# An antibody Fv against a Bacteroidota LysM domain-containing protein

The binder covers a short helix and neighbouring loops on a LysM domain-containing protein from Bacteroidota. This surface combines hydrophobic side chains, exposed backbone and an acidic stretch of loop.

Target: MKINQFFKTNALAIAAIIFAGTTMSFKLAEKKAAPQDFYYNSSDISPNAFHNVANWNTTMPTDCSTEEPVRPCKVTVPEGSTLSSVLGSKTNSQVLAISQGYRPAP

Starting Fv: VH: QVQLVQSGAEVKKPGASVKVSCKASGYTFTRYYINWMRQAPGQGLEWMGWINPENGGTTYADKFQGRVTFTLDTSISTAYMELSRLRSDDTAVYYCARGPLQESMQRFNKWGQGTLVTVSS VL: DVVMTQSPLSLPVTLGQPASISCRSSQSLLDSDGLNFLHWYLQKPGQSPQLLIYLANIVFWGVPDRFSGSGSGTDFTLKISRVEAEDVGVYYCMQALQTPFTFGQGTKLEIK

Modelled complex:
Amino acid sequence: MKINQFFKTNALAIAAIIFAGTTMSFKLAEKKAAPQDFYYNSSDISPNAFHNVANWNTTMPTDCSTEEPVRPCKVTVPEGSTLSSVLGSKTNSQVLAISQGYRPAP
Amino acid sequence: QVQLVQSGAEVKKPGASVKVSCKASGYTFTRYYINWMRQAPGQGLEWMGWINPENGGTTYADKFQGRVTFTLDTSISTAYMELSRLRSDDTAVYYCARGPLQESMQRFNKWGQGTLVTVSS
Amino acid sequence: DVVMTQSPLSLPVTLGQPASISCRSSQSLLDSDGLNFLHWYLQKPGQSPQLLIYLANIVFWGVPDRFSGSGSGTDFTLKISRVEAEDVGVYYCMQALQTPFTFGQGTKLEIK
């Protein structure tokens, strides 16, 4: 669907503008874009490791399941948001609470 | 693979007690709370309380205070709910369900199949 | 206790059409960390409830992406973008901010 592809492309541009810290009015008029999934790809389980954006990327690990809630598996970043804002300063427990699936101990 | 298997249906008279079992398999029993709910025929869901299988700590909804007791046998990964001084309005399907160990983060991601308890004279 | 009110209580829907279910709480479910402690369950005919959505808008593992949740504070919505036959059943919202946890009355979704 051409309109849907249009929205997906524009959503990335809008996210970049918001990340740059500008408060541009035109960003609020943009159309729906698909949410983006990020995956925890680190063995680090130390305090505050799970909100560290550097520990996340877009490659799905092979060991995600609904069991063994030691590390997060996936967080979905909604349209118009960033991974940084979703994770914020959450504790490891709070990040696990919003995680979709988990990874076992490293 | 993760299962909560409950004991079979029971028929009781008013004033009796019932004890429903909930056997867990396919996961580490002590890493999840066991919550108990009930559902009267044709009605909605009602939370009765929880038990922490790590330490045996319980919370009961005030409505059931003094009549309900939750217990565990961790050696067989089983939780129990006992309801005493049964009344006809205790007729319901009783469910166990697991939730994460964080008390503030309870959400029931696996439920037992339910146990019908019928209370009639 | 926090009272949860669903509407509608009965929702007949044509296959392939969208559906929307409202849930309102008597108190805010938003905590100090910006999380809404509102969960959605589906009870299919003859089955136990199953988790669909938690914390208002997070879709549970394995739930189809046609399900979504939104809302904050006291007003929440579950949406199904295109209803399928397997979506028939009773939908419940539940608050988990404070004990006792409380459910809405249920919304029965049927195919008309």
């Amino acid at each position: 669907m051409k309109i849907n592809q249009f929205f997906k492309t524009n959503a990335l541009a809008i996210a970049a503008i918001i990340f740059a810290g500008t408060t541009m009015s035109f960003k609020l008029a943009e159309k729906k874009a698909a949410p983006q999934d990020f995956y925890y790809n680190s063995s680090d389980i130390s305090p505050n490791a799970f909100h560290n954006v550097a520990n996340w990327n877009t490659t799905m690990p092979t060991d995600c399941s609904t069991e063994e809630p030691v590390r997060p598996c996936k967080v979905t970043v909604p349209e118009g948001s960033t991974l940084s804002s979703v994770l914020g300063s959450k504790t490891n427990s709070q990040v696990l609470a919003i995680s979709q699936g988990y990874r076992p101990a490293p | 693979q993760v299962q909560l298997v409950q004991s079979g249906a029971e028929v009781k008279k008013p004033g009796a007690s019932v004890k429903v079992s909930c056997k867990a398999s396919g996961y580490t029993f002590t890493r999840y709370y066991i919550n108990w709910m009930r559902q009267a025929p044709g009605q909605g869901l009602e939370w009765m309380g929880w038990i922490n299988p790590e330490n045996g700590g319980t919370t009961y909804a005030d409505k059931f205070q003094g009549r309900v007791t939750f217990t565990l046998d961790t050696s067989i990964s089983t939780a129990y709910m006992e309801l005493s001084r049964l009344r006809s309005d205790d007729t319901a399907v009783y469910y166990c369900a697991r939730g994460p160990l964080q008390e503030s983060m309870q959400r029931f991601n696996k439920w037992g199949q339910g146990t019908l308890v019928t209370v009639s004279s | 206790d926090v009272v949860m009110t669903q509407s509608p209580l009965s929702l007949p829907v044509t296959l392939g059409q969208p559906a929307s279910i409202s849930c309102r709480s008597s108190q805010s479910l938003l905590d100090s960390d910006g999380l809404n402690f509102l969960h959605w369950y589906l009870q299919k005919p003859g089955q136990s409830p199953q988790l669909l959505i938690y914390l208002a808008n997070i879709v549970f593992w394995g739930v189809p992406d046609r399900f979504s949740g939104s809302g904050s504070g006291t007003d929440f919505t579950l949406k199904i973008s295109r209803v399928e036959a397997e979506d028939v059943g009773v939908y419940y919202c539940m608050q988990a901010l404070q004990t006792p946890f409380t459910f809405g009355q249920g919304t029965k979704l049927e195919i008309k």

All structures and binding outcomes here are computed rather than measured. Numbering is sequential along each chain; binder residues are marked VH or VL, and unmarked residues are the target's. Each variant is built on and compared with the reference, the best design so far.

## VH P53→A/Q102→S

VH P53 in CDR-H2 has no stable target contact, and VH Q102 in CDR-H3 only grazes S93. Computationally, this variant binds comparably to the reference, which stays. Neither new residue holds a contact, so little seems to be gained or lost.

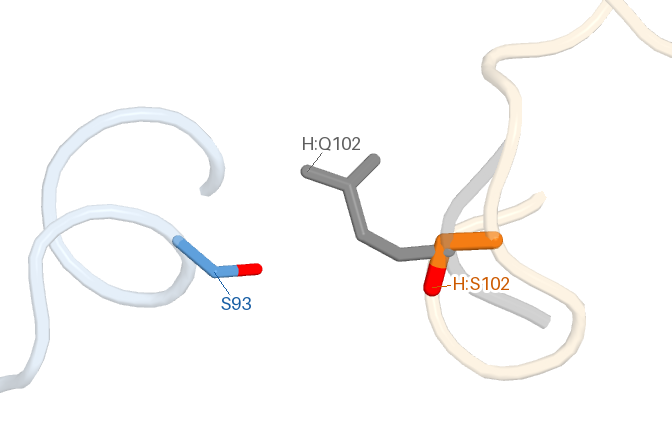
VH Q102→S near S93, with the old side chain gray, the new one orange and target residues blue. These views use one predicted model apiece and draw its polar contacts as dashes; the text counts only contacts that most of the models share.

## VH R31→K/G99→S

VH R31 in CDR-H1 brushes P69 and V70, while VH G99 in CDR-H3 makes no lasting contact. The pair is predicted to strengthen binding and is kept. Neither new residue steadily touches the target, but VH M105 now packs against L96 and Y102, and VL L55 against A97. The benefit may be indirect, and cannot be assigned to either change.

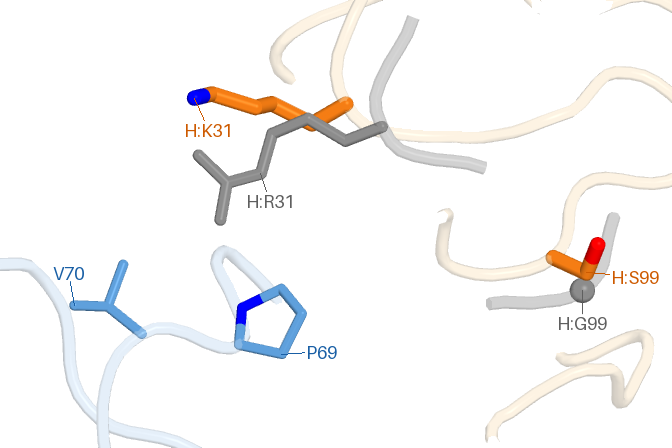
VH R31→K/G99→S with target P69 and V70.

## VH Q102→S

In the new reference, VH Q102 lies against P69 and hydrogen-bonds to its backbone. The serine variant looks like neither a better nor a worse binder in the model and is set aside. Serine bonds to S93 instead, plausibly an even trade.

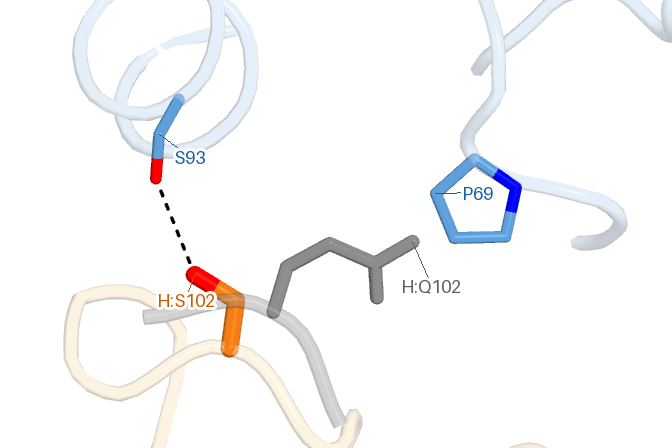
VH Q102→S with target P69 and S93.

## VH R107→I/VL F60→Q

VH R107 rests on A97 and hydrogen-bonds to its backbone and to Y102; VL F60 leans on T66. Predicted engagement wanes sharply, and the reference stands. No reliable pose emerges. Isoleucine cannot supply arginine's hydrogen bonds, though either change could be responsible.

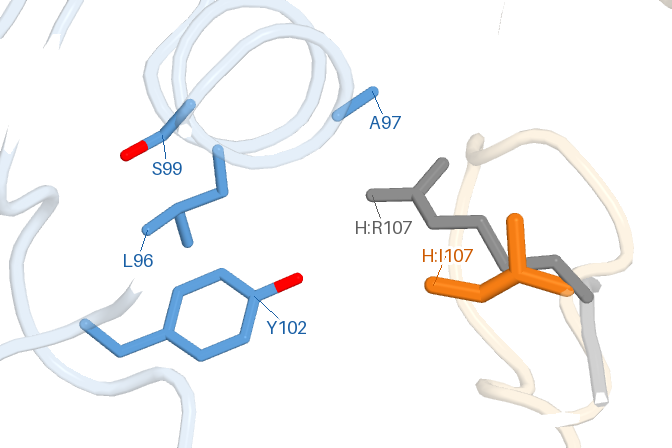
VH R107→I with target L96, A97, S99 and Y102.

## VH N109→D

VH N109 in CDR-H3 has no persistent target contact. Incorporating aspartate is expected to boost affinity, and this variant becomes the reference. VH D109 only skims T66, which does not explain the gain.

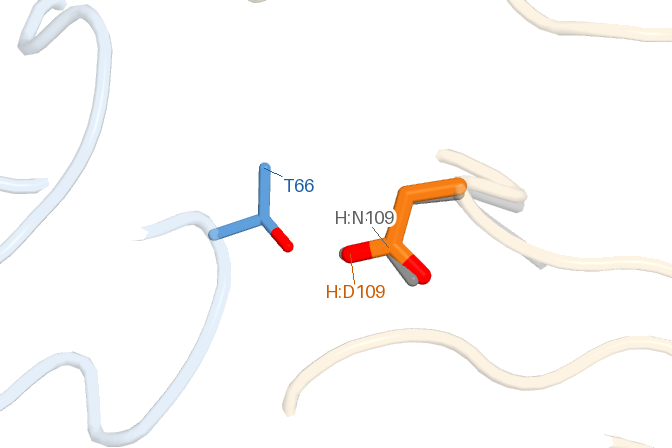
VH N109→D near target T66.

## VL Y54→S/W61→H

Framework residue VL Y54 hydrogen-bonds to the S99 backbone, and VL W61 in CDR-L2 nestles among M60, C64, T66, C73, Q100 and G101. These changes yield a far looser predicted binder and are dropped.

In a shifted pose, serine merely grazes A97, while histidine meets C64, S65, T66 and G101. The salt bridge from VH R98 to E67 gives way to backbone bonds. The smaller side chains probably cannot span what the large aromatics do.

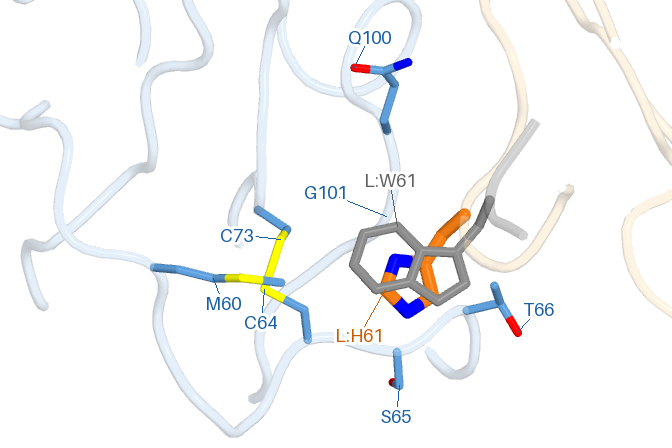
VL W61→H with target M60, C64, S65, T66, C73, Q100 and G101.

## VL I58→W

VL I58 in CDR-L2 sits against I98 and Q100. Computationally, the tryptophan variant binds less favorably than the reference and is not kept. The ring retains both partners and adds V75 and V86, but the pose moves, costing CDR-H3 its bonds to P69 and S93 and the packing of VH R107 against A97. Extra bulk here seems to unsettle contacts elsewhere.

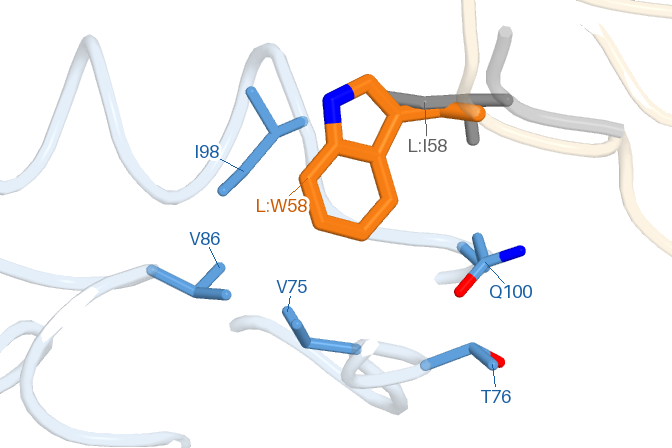
VL I58→W with target V75, V86, I98 and Q100.

## VH R107→Q/VL F60→I

VH R107 bonds to the A97 backbone and Y102, and VL F60 contacts T66. This pair greatly weakens modelled binding and is discarded. The complex has no dependable pose. Glutamine can hydrogen-bond but lacks arginine's reach and charge, a possible cause that cannot be separated from the VL change.

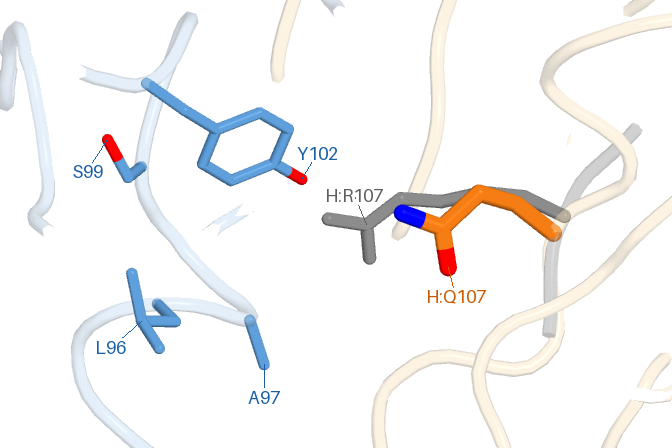
VH R107→Q with target L96, A97, S99 and Y102.

## VH R107→K/VL L55→F

Both residues meet the target helix, VH R107 at A97 and VL L55 at A97 and I98. In the prediction, this variant looks like a much worse binder than the reference, which stays.

The pose shifts, with lysine just brushing Y102 and phenylalanine keeping only A97. Positive charge alone may not replace the hydrogen bonding of arginine's flat guanidinium group, although the bulkier VL residue could also contribute.

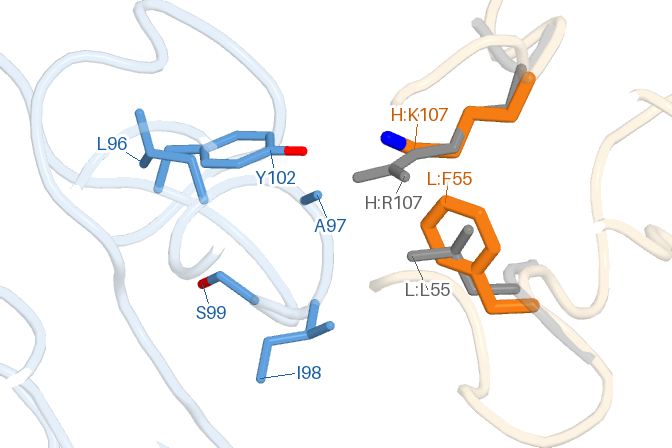
VH R107→K/VL L55→F with target A97, I98 and Y102.

## VL F60→Y

VL F60 in CDR-L2 lies against T66. Modelled engagement persists essentially unchanged, so phenylalanine stays. Tyrosine keeps the T66 contact despite a shift in pose, suggesting that either ring serves.

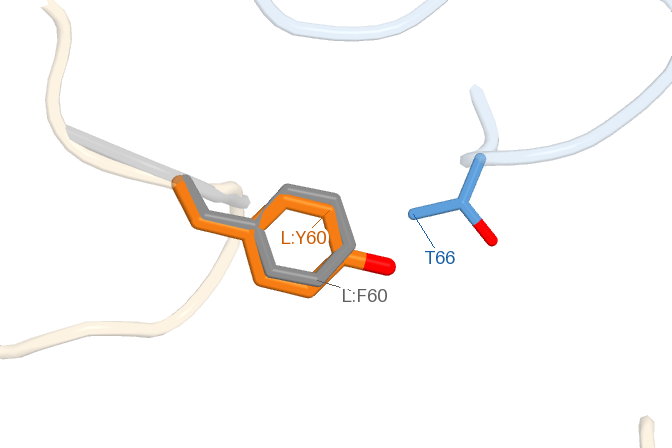
VL F60→Y beside target T66.

## VH M105→D/R107→Y

VH M105 covers L96, A97 and Y102, and VH R107 bonds to the latter two. Incorporating both changes is predicted to reduce affinity severely, and neither is kept. No trustworthy pose results. Placing a carboxylate on a largely nonpolar patch is probably costly, as is giving up arginine's bonds.

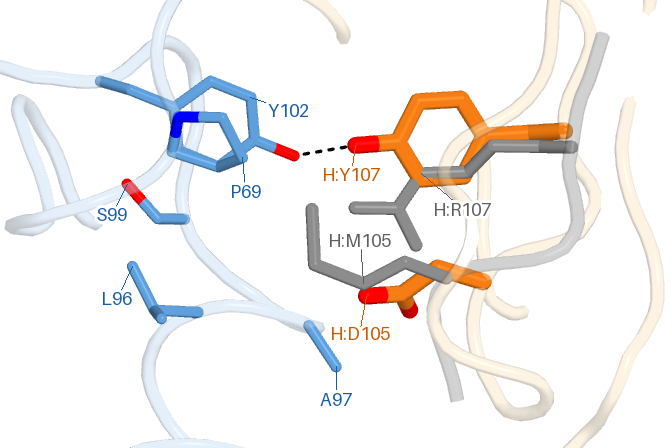
VH M105→D/R107→Y with target P69, L96, A97 and Y102.

## VH R98→K

VH R98 in CDR-H3 forms a salt bridge with E67. Lysine yields a binder computed to be about equivalent to the reference, and is not adopted. The bridge survives, though VH R107 loses its packing against A97. Either cation apparently suits this acidic loop.

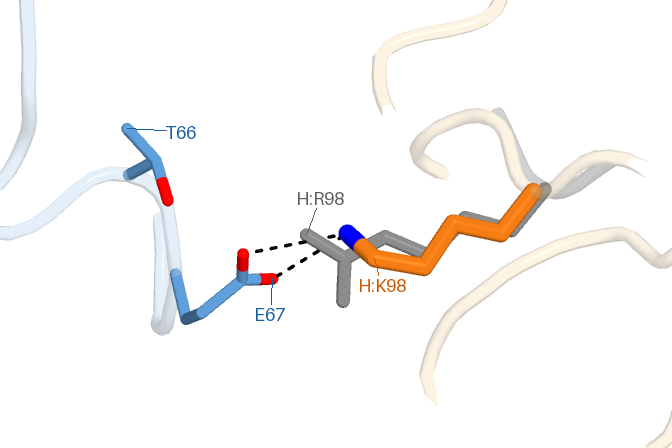
VH R98→K with target T66 and E67.

## VH S104→M/VL L35→Q

VH S104 lightly touches A97, as VL L35 does I98. Computationally, the variant binds comparably to the reference, which is retained. Methionine settles against Q94, and glutamine grazes K90 and I98. CDR-H1 gains contacts with E67 and E68, while the VH R98 salt bridge and the VH E103 bond to S93 disappear. Gains and losses may cancel.

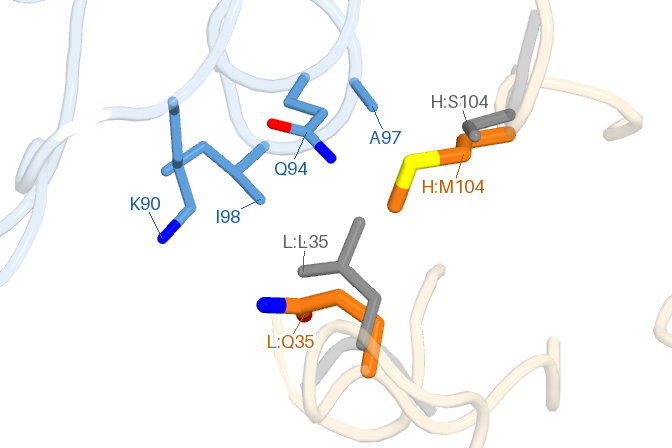
VH S104→M/VL L35→Q with target K90, Q94, A97 and I98.

## VH S104→P/R107→A

VH S104 skims A97, the helix residue that VH R107 holds along with Y102. The pair weakens predicted binding drastically and is rejected. No pose is reliable enough to read contacts from. Alanine removes the bonding side chain, and proline may also distort CDR-H3.

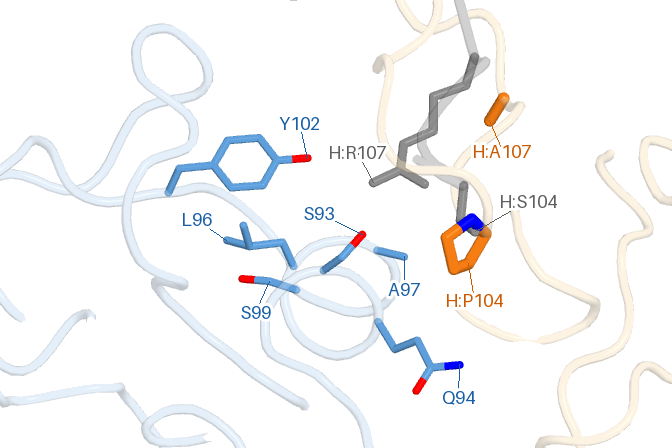
VH S104→P/R107→A with target S93, Q94, A97 and Y102.

## VH Y32→F/Q102→S

VH Y32 in CDR-H1 loosely borders T66 through P69, and VH Q102 packs against P69 and bonds to its backbone. This variant looks like a better binder in the model and becomes the reference.

Phenylalanine rests on E68 and P69, and serine bonds to S93, which VH E103 releases. VH T28 gains a bond to E68, and VH R98 trades its salt bridge for bonds to the T66 and E67 backbone. Losing the tyrosine hydroxyl may let the ring sit closer. The serine alone is neutral on an earlier reference, but the phenylalanine is never tested alone, so the gain may need both.

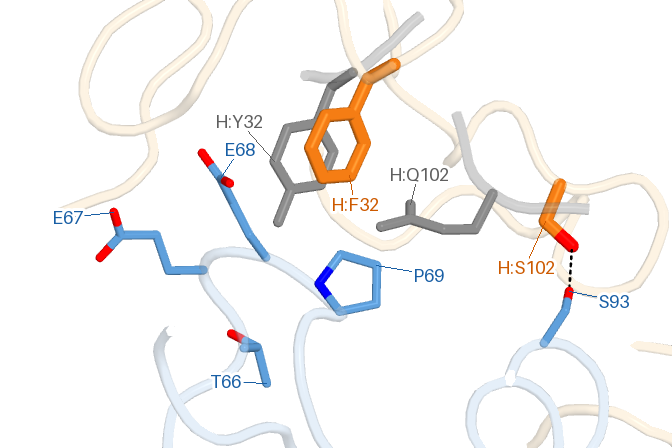
VH Y32→F/Q102→S with target T66, E67, E68, P69 and S93.

## VH G26→R/VL D33→L

VH G26 grazes E67, and VL D33 in CDR-L1 hydrogen-bonds to Q94. Predicted engagement falls steeply, and the reference stands. Arginine still only brushes E67, and leucine scarcely meets Q94. The pose shifts, loosening the hold of VH on E67 and E68. Losing the Q94 bond is a plausible cause, though the changes are not separated.

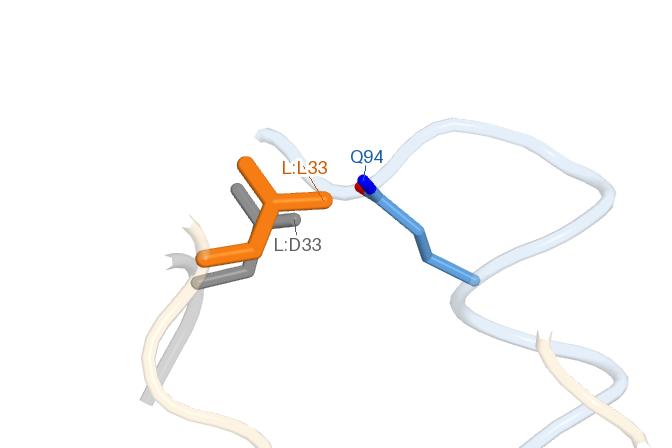
VL D33→L beside target Q94.

## The design with VH R31→K/Y32→F/G99→S/Q102→S/N109→D

The best design overall carries these five changes and is predicted to bind far better than the start, with a confidently modelled interface.

Final Fv: VH: QVQLVQSGAEVKKPGASVKVSCKASGYTFTKFYINWMRQAPGQGLEWMGWINPENGGTTYADKFQGRVTFTLDTSISTAYMELSRLRSDDTAVYYCARSPLSESMQRFDKWGQGTLVTVSS VL: DVVMTQSPLSLPVTLGQPASISCRSSQSLLDSDGLNFLHWYLQKPGQSPQLLIYLANIVFWGVPDRFSGSGSGTDFTLKISRVEAEDVGVYYCMQALQTPFTFGQGTKLEIK

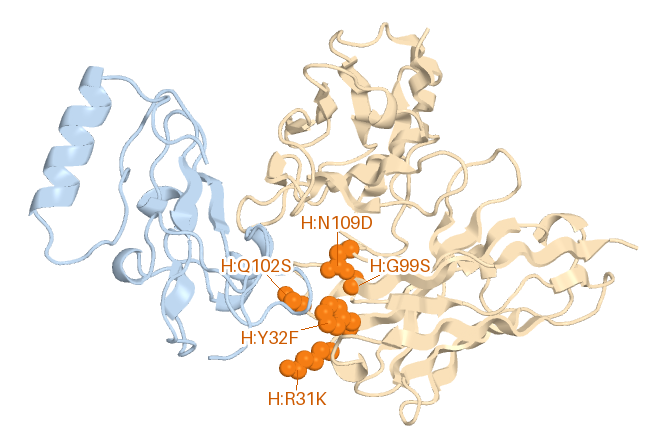
The final complex, with the target pale blue, the binder pale orange and side chains that differ from the start as orange spheres.

## What the predictions favor

Around the target helix, the predictions favor hydrophobic packing flanked by hydrogen bonds. VH M105, VL L55 and VL I58 cover L96 through I98, while VH R107 bonds to A97 and Y102, VL D33 to Q94 and VH S102 to S93.

On the loops, they favor aromatics: VL W61 across the patch around C64 and C73, VL Y54 reaching the S99 backbone, and phenylalanine or tyrosine at VL 60. The acidic stretch suits VH F32, introduced with VH S102, and a cation at VH 98. VH D109 and the VH K31/S99 pair are also favored despite little direct contact.

The predictions argue against tryptophan at VL 58, shrinking VL Y54 and W61 together, and pairing VH R26 with VL L33. Every variant replacing VH R107 also fares far worse. Each carries a second change, but the consistent pattern favors keeping that arginine.